Nanobody designs against CutA

The binder covered a mixed surface of CutA, a divalent-cation tolerance protein from Actinomycetes, made up of helical segments, strands bearing aromatic side chains, and loops rich in acidic residues.

CutA sequence: MCDDVQPTAAEFVTVQTTVEDEPQAERLAAALLDAGLGACVQVSAVRSFYRWKGEVHDDPEQLLTVKTTAAAVPGIKELLTRDHPYEEPELIVQPILDGSPGYLGWVRENTIAPA

Starting nanobody: QVQLVESGGGLVQPGGSLRLSCAASGSDFSYYPMGWYRQAPGKQRELVAHIRSSGKTYYADSVKGRFTISRDNAKNTVYLQMNSLKPEDTAVYYCNEAKPLFPGGPYDDDLKPLSWGQGTQVTVSS

Predicted starting complex, target first:
């Protein structure tokens, strides 16, 4: 049962992106779920501090965290290119190193299989 | 395709006021920034004002304090209230829908234009 294997590419990942407000977050989350590209999309309020054209900005944004599989990532990239409200949005993929088997199994069951 | 139709332009005396309207159809109006640009004869089209989905606004320095942009998402309409008009405000005014590059600033090159209206003429003279 316990197997000592070399690390491989993560099966499960989170994908993070940001939008300007709650209506944008809700619409994008619905699109991701309807396409089967994630089992869960969590939305949290953040404050983004960044430098742009010599000035420091402080903007409220909404962070979406998608609980999904590595196999769904190409589809998520395509959807965000098409439907994201920004032309050059944040798109960061982070591996899920470990999790409860029931939860990760649920993520797999609720994310589309690769074509 | 989104369609944008401007109205409210006309002839007005210096110091007067006009309210421009831009009705949008076939678009997700509340999703993208909307803006007003103007072009005087022989000049480049310039950004006058824009308003983000959040309600955040930007104004060119030449119109700050005199012009106010607003949006009514229920009517899919953006407005430009122009007060204390000057002869220098004479131009064709265009409504625009644009996609922001990212959360970035209010500058014209921070926006990717998606659609334009046909324009409405504003003339400020005696």
């Amino acid at each position: 049962m316990c197997d000592d294997v070399q690390p491989t590419a993560a099966e499960f990942v989170t994908v993070q992106t940001t939008v300007e407000d709650e209506p944008q977050a809700e619409r994008l989350a619905a699109a991701l779920l309807d396409a089967g590209l994630g089992a869960c999309v969590q939305v949290s309020a953040v404050r983004s501090f960044y430098r742009w054209k010599g000035e420091v900005h402080d903007d409220p944004e909404q962070l979406l965290t998608v609980k999904t599989t590595a196999a769904a990532v190409p589809g998520i990239k395509e959807l965000l290119t098409r439907d994201h409200p920004y032309e050059e949005p944040e798109l960061i993929v982070q591996p899920i190193l470990d999790g409860s088997p029931g939860y990760l199994g649920w993520v797999r069951e609720n994310t589309i299989a690769p074509a | 395709q989104v369609q944008l139709v401007e109205s409210g332009g006309g002839l007005v005396q210096p110091g007067g006021s006009l309210r421009l309207s831009c009705a949008a159809s076939g678009s997700d109006f509340s999703y993208y920034p909307m803006g007003w640009y103007r072009q005087a004869p022989g000049k480049q089209r310039e950004l006058v004002a824009h308003i983000r989905s959040s309600g955040k606004t930007y104004y060119a320095d030449s119109v700050k304090g005199r012009f106010t942009i607003s949006r009514d998402n229920a009517k899919n309409t953006v407005y430009l209230q122009m007060n204390s008009l000057k002869p220098e405000d004479t131009a064709v005014y265009y409504c625009n829908e644009a996609k922001p590059l990212f959360p970035g600033g209010p500058y014209d090159d921070d926006l990717k234009p998606l659609s334009w209206g046909q324009g409405t003429q504003v003339t400020v003279s005696s």

Numbering runs sequentially along each chain, not by an antibody scheme. All structures, and the effect of every replacement, were predicted by computer rather than measured. Each design was built on and compared with the incumbent, the best sequence up to that point.

1. With F102G/P106E/D109E in place, predicted binding rose, and this design became the incumbent. The binder's Phe102 had rested against target Tyr50 and Trp52. Glycine gave up that packing, but nearby Gly104 gained a backbone hydrogen bond to Trp52, so CDR3 may have settled more closely against the strand. Glu109 preserved the salt bridge to target Lys53, while Glu106 came near the like-charged target Glu55. No single replacement could be credited.

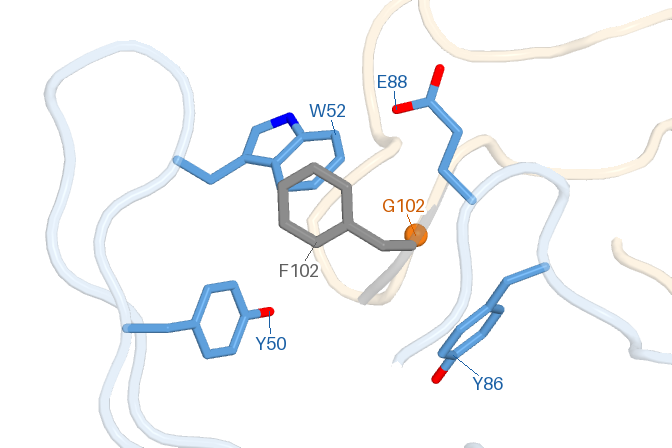
F102G beside target Tyr50, Trp52, Tyr86 and Glu88, with the old side chain gray, the new one orange and target residues blue. Throughout, dashed lines are the polar contacts of just the one model drawn; the text follows the consensus of the predictions, so the two can differ.

2. When G102Q/P103A/D110F was introduced, the modelled complex was far weaker and had no reliable pose. The binder's Pro103 had lain against target Tyr50 and Tyr86, and Asp110 had hydrogen-bonded to target Trp52 and paired with Lys53. Phenylalanine could supply neither polar interaction, one plausible cause.

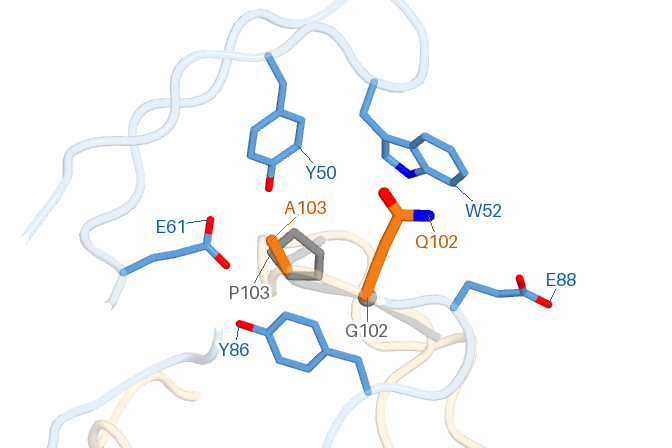
P103A and G102Q near target Tyr50, Trp52, Glu61, Tyr86 and Glu88.

3. The Y32D/R52D/P103I/G104A variant was predicted to leave the binder much less able to bind, again without a trustworthy placement. Binder Tyr32 had rested on target Pro85, and binder Arg52 had paired with target Glu20, which an aspartate would probably repel. The Pro103–Gly104 segment, whose backbone had bonded to target Tyr50 and Trp52, changed too.

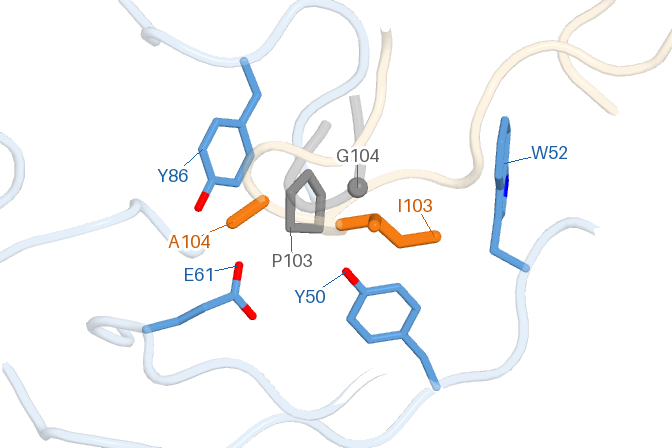
P103I and G104A near target Tyr50, Trp52, Glu61 and Tyr86.

4. What happened to predicted binding with Y31M/P103R/K112R was that it stayed about level, so the incumbent stood. The binder's Arg103 formed salt bridges with target Glu61 and Glu90, and Arg112 kept the one to Glu87. Met31, however, lacked the tyrosine's contacts with target Asp83 and Pro85, and binder Lys99 and Leu101 lost contacts with Glu87. Gains and losses may have cancelled.

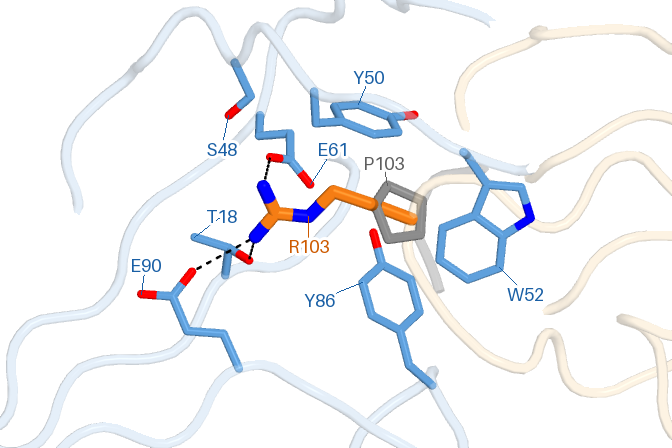
P103R among target Thr18, Ser48, Tyr50, Trp52, Glu61, Tyr86 and Glu90.

5. With D28S/Y32I/D110S in place, computed binding fell steeply, and no dependable pose emerged. The serines removed the charges that had paired with target Arg27 and Lys53, and isoleucine displaced the ring lying on target Pro85. Both CDR1 and CDR3 may therefore have lost their grip.

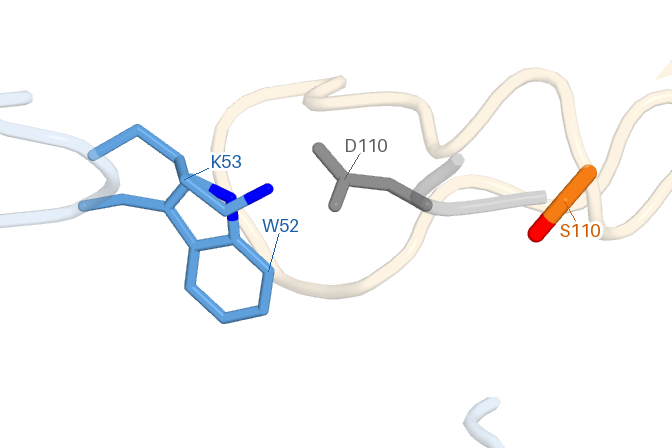
D110S beside target Trp52 and Lys53, with the variant laid onto the incumbent's pose.

6. When D28Y/Y31S/S54L/G104V was introduced, the predicted complex was about as tight as the incumbent's, and the design was not kept. The binder's Tyr28 still lay against target Arg27 without the salt bridge, while Ser31 reached only Gln24. Leu54 traded hydrogen bonds for packing at target Glu20 and Asp21, and Val104 leaned on Tyr50 and Trp52. Added nonpolar contact perhaps offset the lost polar bonds.

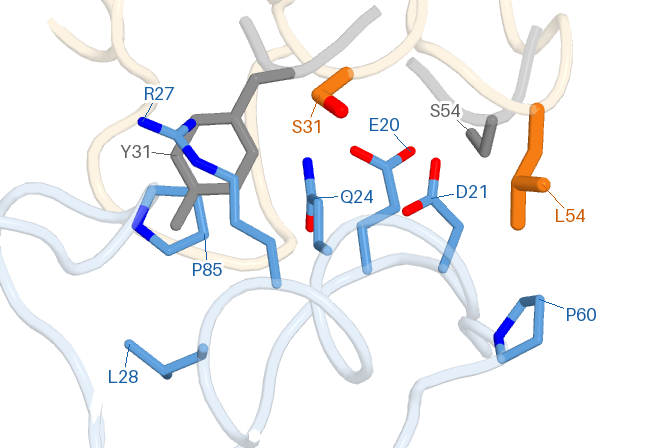
Y31S and S54L near target Glu20, Asp21, Gln24, Arg27, Leu28, Pro60 and Pro85.

7. The Y31E/S53R/S54H variant was expected to bind less well. The binder's Glu31 paired with target Arg27, but Asp28 lost its own bridge to that arginine, and the tyrosine's packing was gone. In CDR2, Arg53 paired with target Asp21, yet the two serines' hydrogen bonds to Asp21 and Gln24 disappeared. The new charge pairs apparently did not repay these losses.

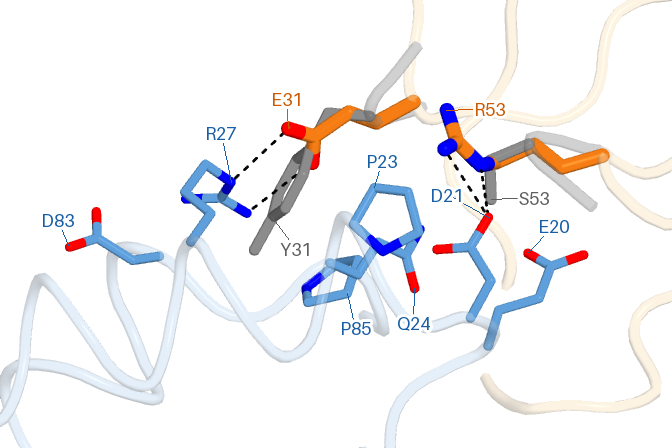
Y31E and S53R near target Glu20, Asp21, Pro23, Gln24, Arg27, Asp83 and Pro85.

8. Modelled binding went up with Y31M/P33A/P100L/K112R, making this the new incumbent. The binder's Met31 now lay across target Gln24, Arg27, Leu28 and Pro85, and Leu100 added a backbone hydrogen bond to Pro85, as a residue with a free amide can and proline cannot. Binder Tyr32 and Lys99 gained bonds to the backbone of target Asp83 and Arg82, respectively. Ala33 made no lasting contact, and both salt bridges to target Glu87 vanished. Since Y31M and K112R had also appeared in the neutral design 4, their value may have depended on the accompanying replacements.

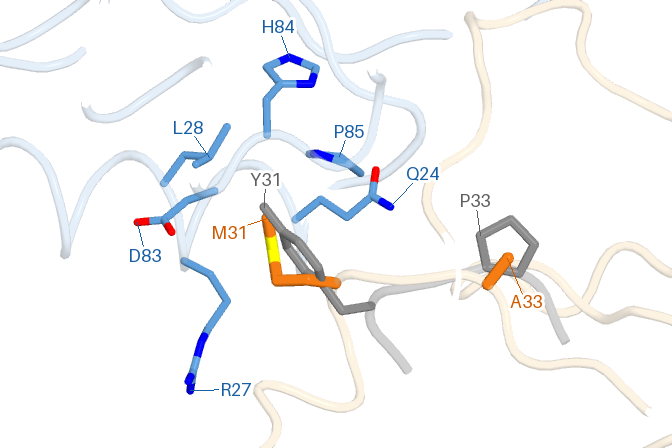
Y31M and P33A near target Gln24, Arg27, Leu28, Asp83, His84 and Pro85.

9. With D28G/L101K in place, predicted binding dropped. Glycine gave up the salt bridge to target Arg27. The binder's Lys101 still touched target Trp52, but lost the leucine's packing on Glu88 and its backbone bond to Glu87, and found no salt bridge with either acid. Either replacement could have been responsible.

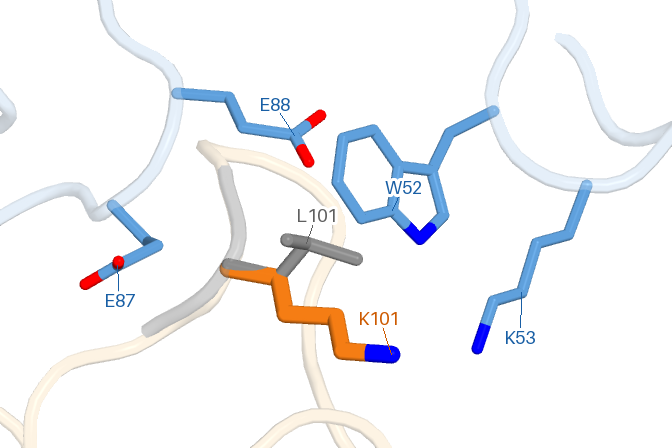
L101K beside target Trp52, Lys53, Glu87 and Glu88.

10. When S30N/P103R/Y107D was introduced, the modelled complex was essentially no different in strength, and the incumbent remained. The binder's Asp107 paired with target Lys53, where tyrosine had made no persistent contact, and Asn30 stayed peripheral. Arg103 again reached target Glu61 and Glu90, and, as in design 4, binder Gly104 lost its backbone bond to target Tyr50.

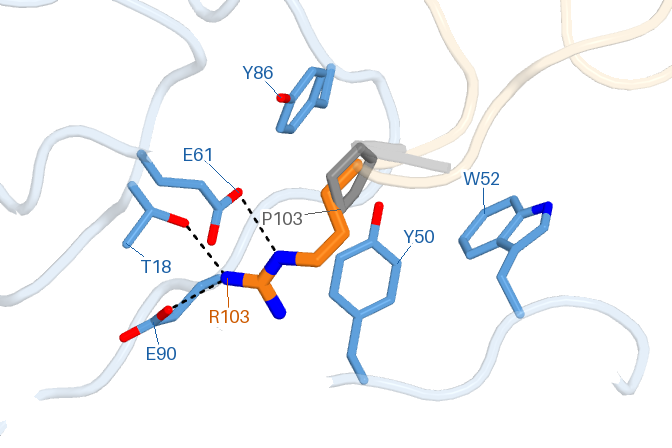
P103R among target Thr18, Tyr50, Trp52, Glu61, Tyr86 and Glu90.

11. The S30Q/K99W variant was predicted to be far less able to bind and could not be placed with confidence. The binder's Ser30 had only grazed the target, whereas Lys99 had hydrogen-bonded to the backbone of target Thr81, Arg82 and His84. Carbonyls exposed at a helix end suit a lysine's ammonium group, so losing it seemed the likelier cause.

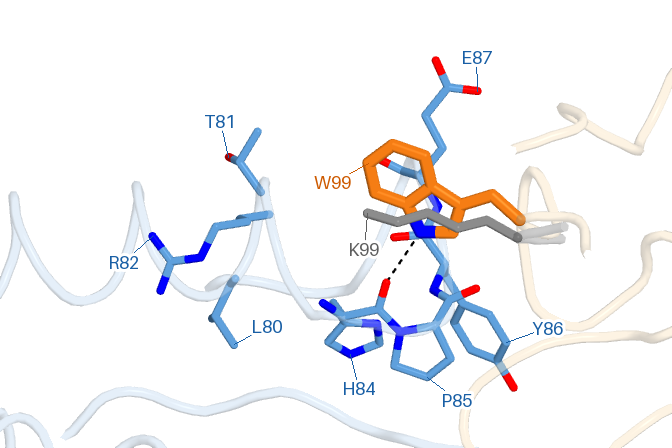
K99W near target Leu80, Thr81, Arg82, His84, Pro85, Tyr86 and Glu87.

12. With M31Y/A33S/P103I/E109P, computed binding went down sharply. The binder's restored Tyr31 bonded to target Asp83 but missed Leu28, and Tyr32 lost its hold on Asp83 and Pro85. Ile103 came away from target Tyr50 and Tyr86, perhaps because the β-branched residue altered the turn. Neither Ser33 nor Pro109 held a contact.

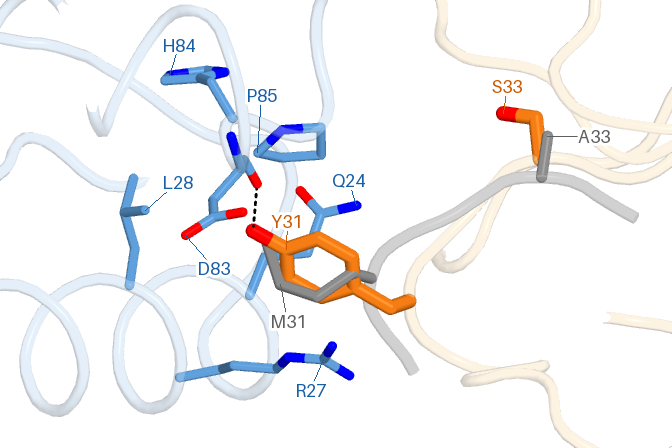
M31Y and A33S near target Gln24, Arg27, Leu28, Asp83, His84 and Pro85.

13. With Y32M/R52A/S53L/L101R in place, predicted binding fell a long way. The binder's Met32 let go of target Asp83 and Pro85, Ala52 lost the bridge to Glu20, and Leu53 could not hydrogen-bond to Asp21 or Gln24. Arg101 kept most of the leucine's contacts, suggesting that the damage lay mainly in CDR1 and CDR2, although binder Glu106 also drifted near target Glu20 and Asp59.

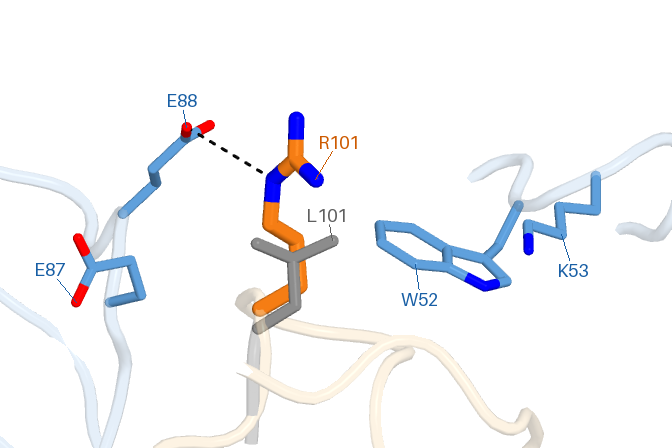
L101R beside target Trp52, Lys53, Glu87 and Glu88.

14. When S30N/Y107D was introduced, the predicted complex was tighter, and the design became the incumbent. The binder's Asp107 joined Glu109 and Asp110 around target Lys53, and Asp110 gained packing on Trp52. Asn30 only brushed target Gln24, so the aspartate was the more probable contributor. Design 10 differed solely by P103R, which thus appeared to have cancelled this gain despite its two salt bridges.

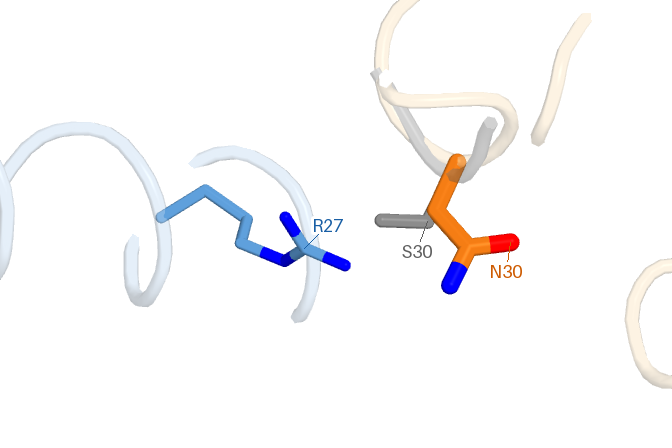
S30N near target Arg27.

15. The K99P/G105L variant was expected to bind far more poorly, and its pose was unresolved. Proline removed the binder lysine's bonds to target Thr81, Arg82 and His84, echoing design 11. Binder Gly105 had scarcely touched target Trp52, but leucine there may also have strained the loop.

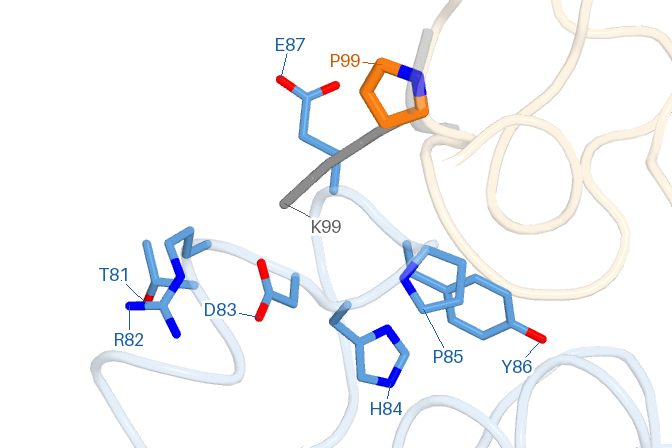
K99P near target Thr81, Arg82, Asp83, His84, Pro85, Tyr86 and Glu87.

16. Predicted binding went down heavily with D28Y/Y32R/D110R. The binder's Tyr28 left target Arg27 for Arg82 and Asp83, and Arg32 lost the ring's packing on Asp83 and Pro85. Arg110 bonded to target Tyr50 and His57 but forfeited the bridge to Lys53. Because D28Y had been tolerated in design 6, suspicion fell more on the arginines.

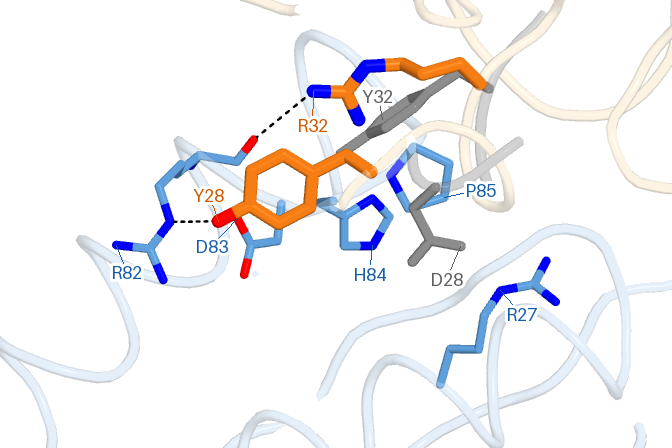
Y32R and D28Y near target Arg27, Arg82, Asp83, His84 and Pro85.

17. With S53E/L100Q/G104D in place, modelled binding fell markedly. The binder's Glu53 sat near target Asp21 and its Asp104 near target Asp59, both probably repulsive pairings, despite hydrogen bonds from Asp104 to Tyr50 and His57. Gln100 kept its backbone bonds but lost the leucine's packing on target Tyr86.

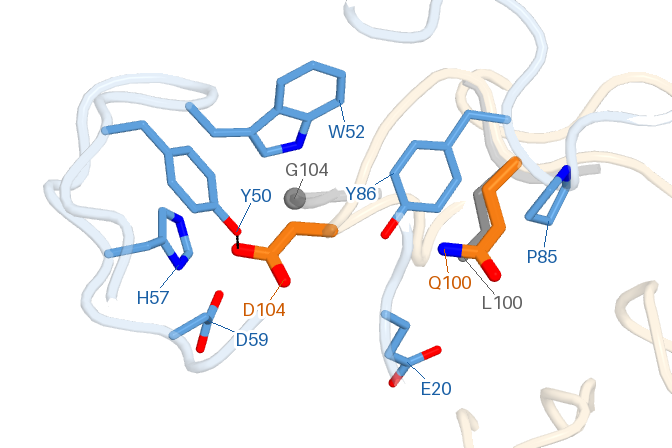
G104D and L100Q near target Glu20, Tyr50, Trp52, His57, Asp59, Pro85 and Tyr86.

Design 14 was the best overall, carrying Y31M/P33A/P100L/K112R and S30N/Y107D on top of F102G/P106E/D109E. It was predicted to bind far better than the start, although its interface was modelled with only moderate confidence.

Final nanobody: QVQLVESGGGLVQPGGSLRLSCAASGSDFNMYAMGWYRQAPGKQRELVAHIRSSGKTYYADSVKGRFTISRDNAKNTVYLQMNSLKPEDTAVYYCNEAKLLGPGGEDDEDLRPLSWGQGTQVTVSS

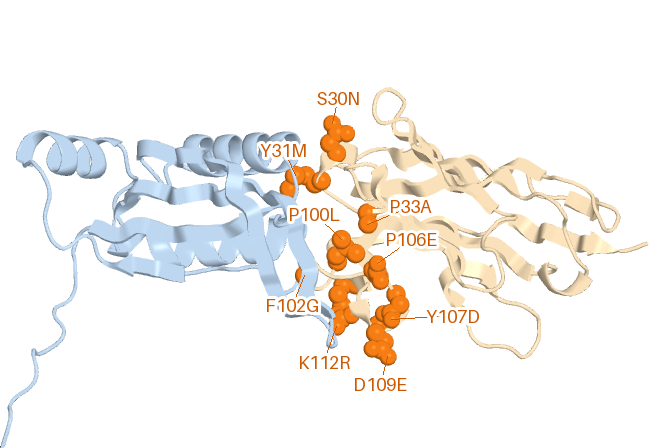
The final complex, with the target pale blue, the binder pale orange and side chains differing from the start as orange spheres.

With the caveat that replacements always came in groups, the predictions favored a binder that gripped the backbone of target residues 81–88. Binder Lys99 capped the helix end, Leu100 and Leu101 combined backbone bonds with nonpolar packing, and Tyr32 lay on target Asp83 and Pro85. Every design that replaced Lys99 or Tyr32 fared far worse.

Against target Tyr50 and Trp52, the predictions favored a compact binder turn of Gly102, Pro103 and Gly104, though valine was tolerated at 104. Around target Lys53 they favored acids at binder positions 107, 109 and especially 110. Flexible, nonpolar Met31 suited the patch by target Leu28, with binder Asp28 a useful but replaceable partner for Arg27. Near target Glu20, Asp21 and Gln24, the binder did best with Arg52 and a small, polar Ser53.

The predictions argued against acids facing the target's acidic patches, basic residues at binder position 101, and isoleucine at 103. They also discouraged adding salt bridges at the expense of backbone hydrogen bonds and close packing.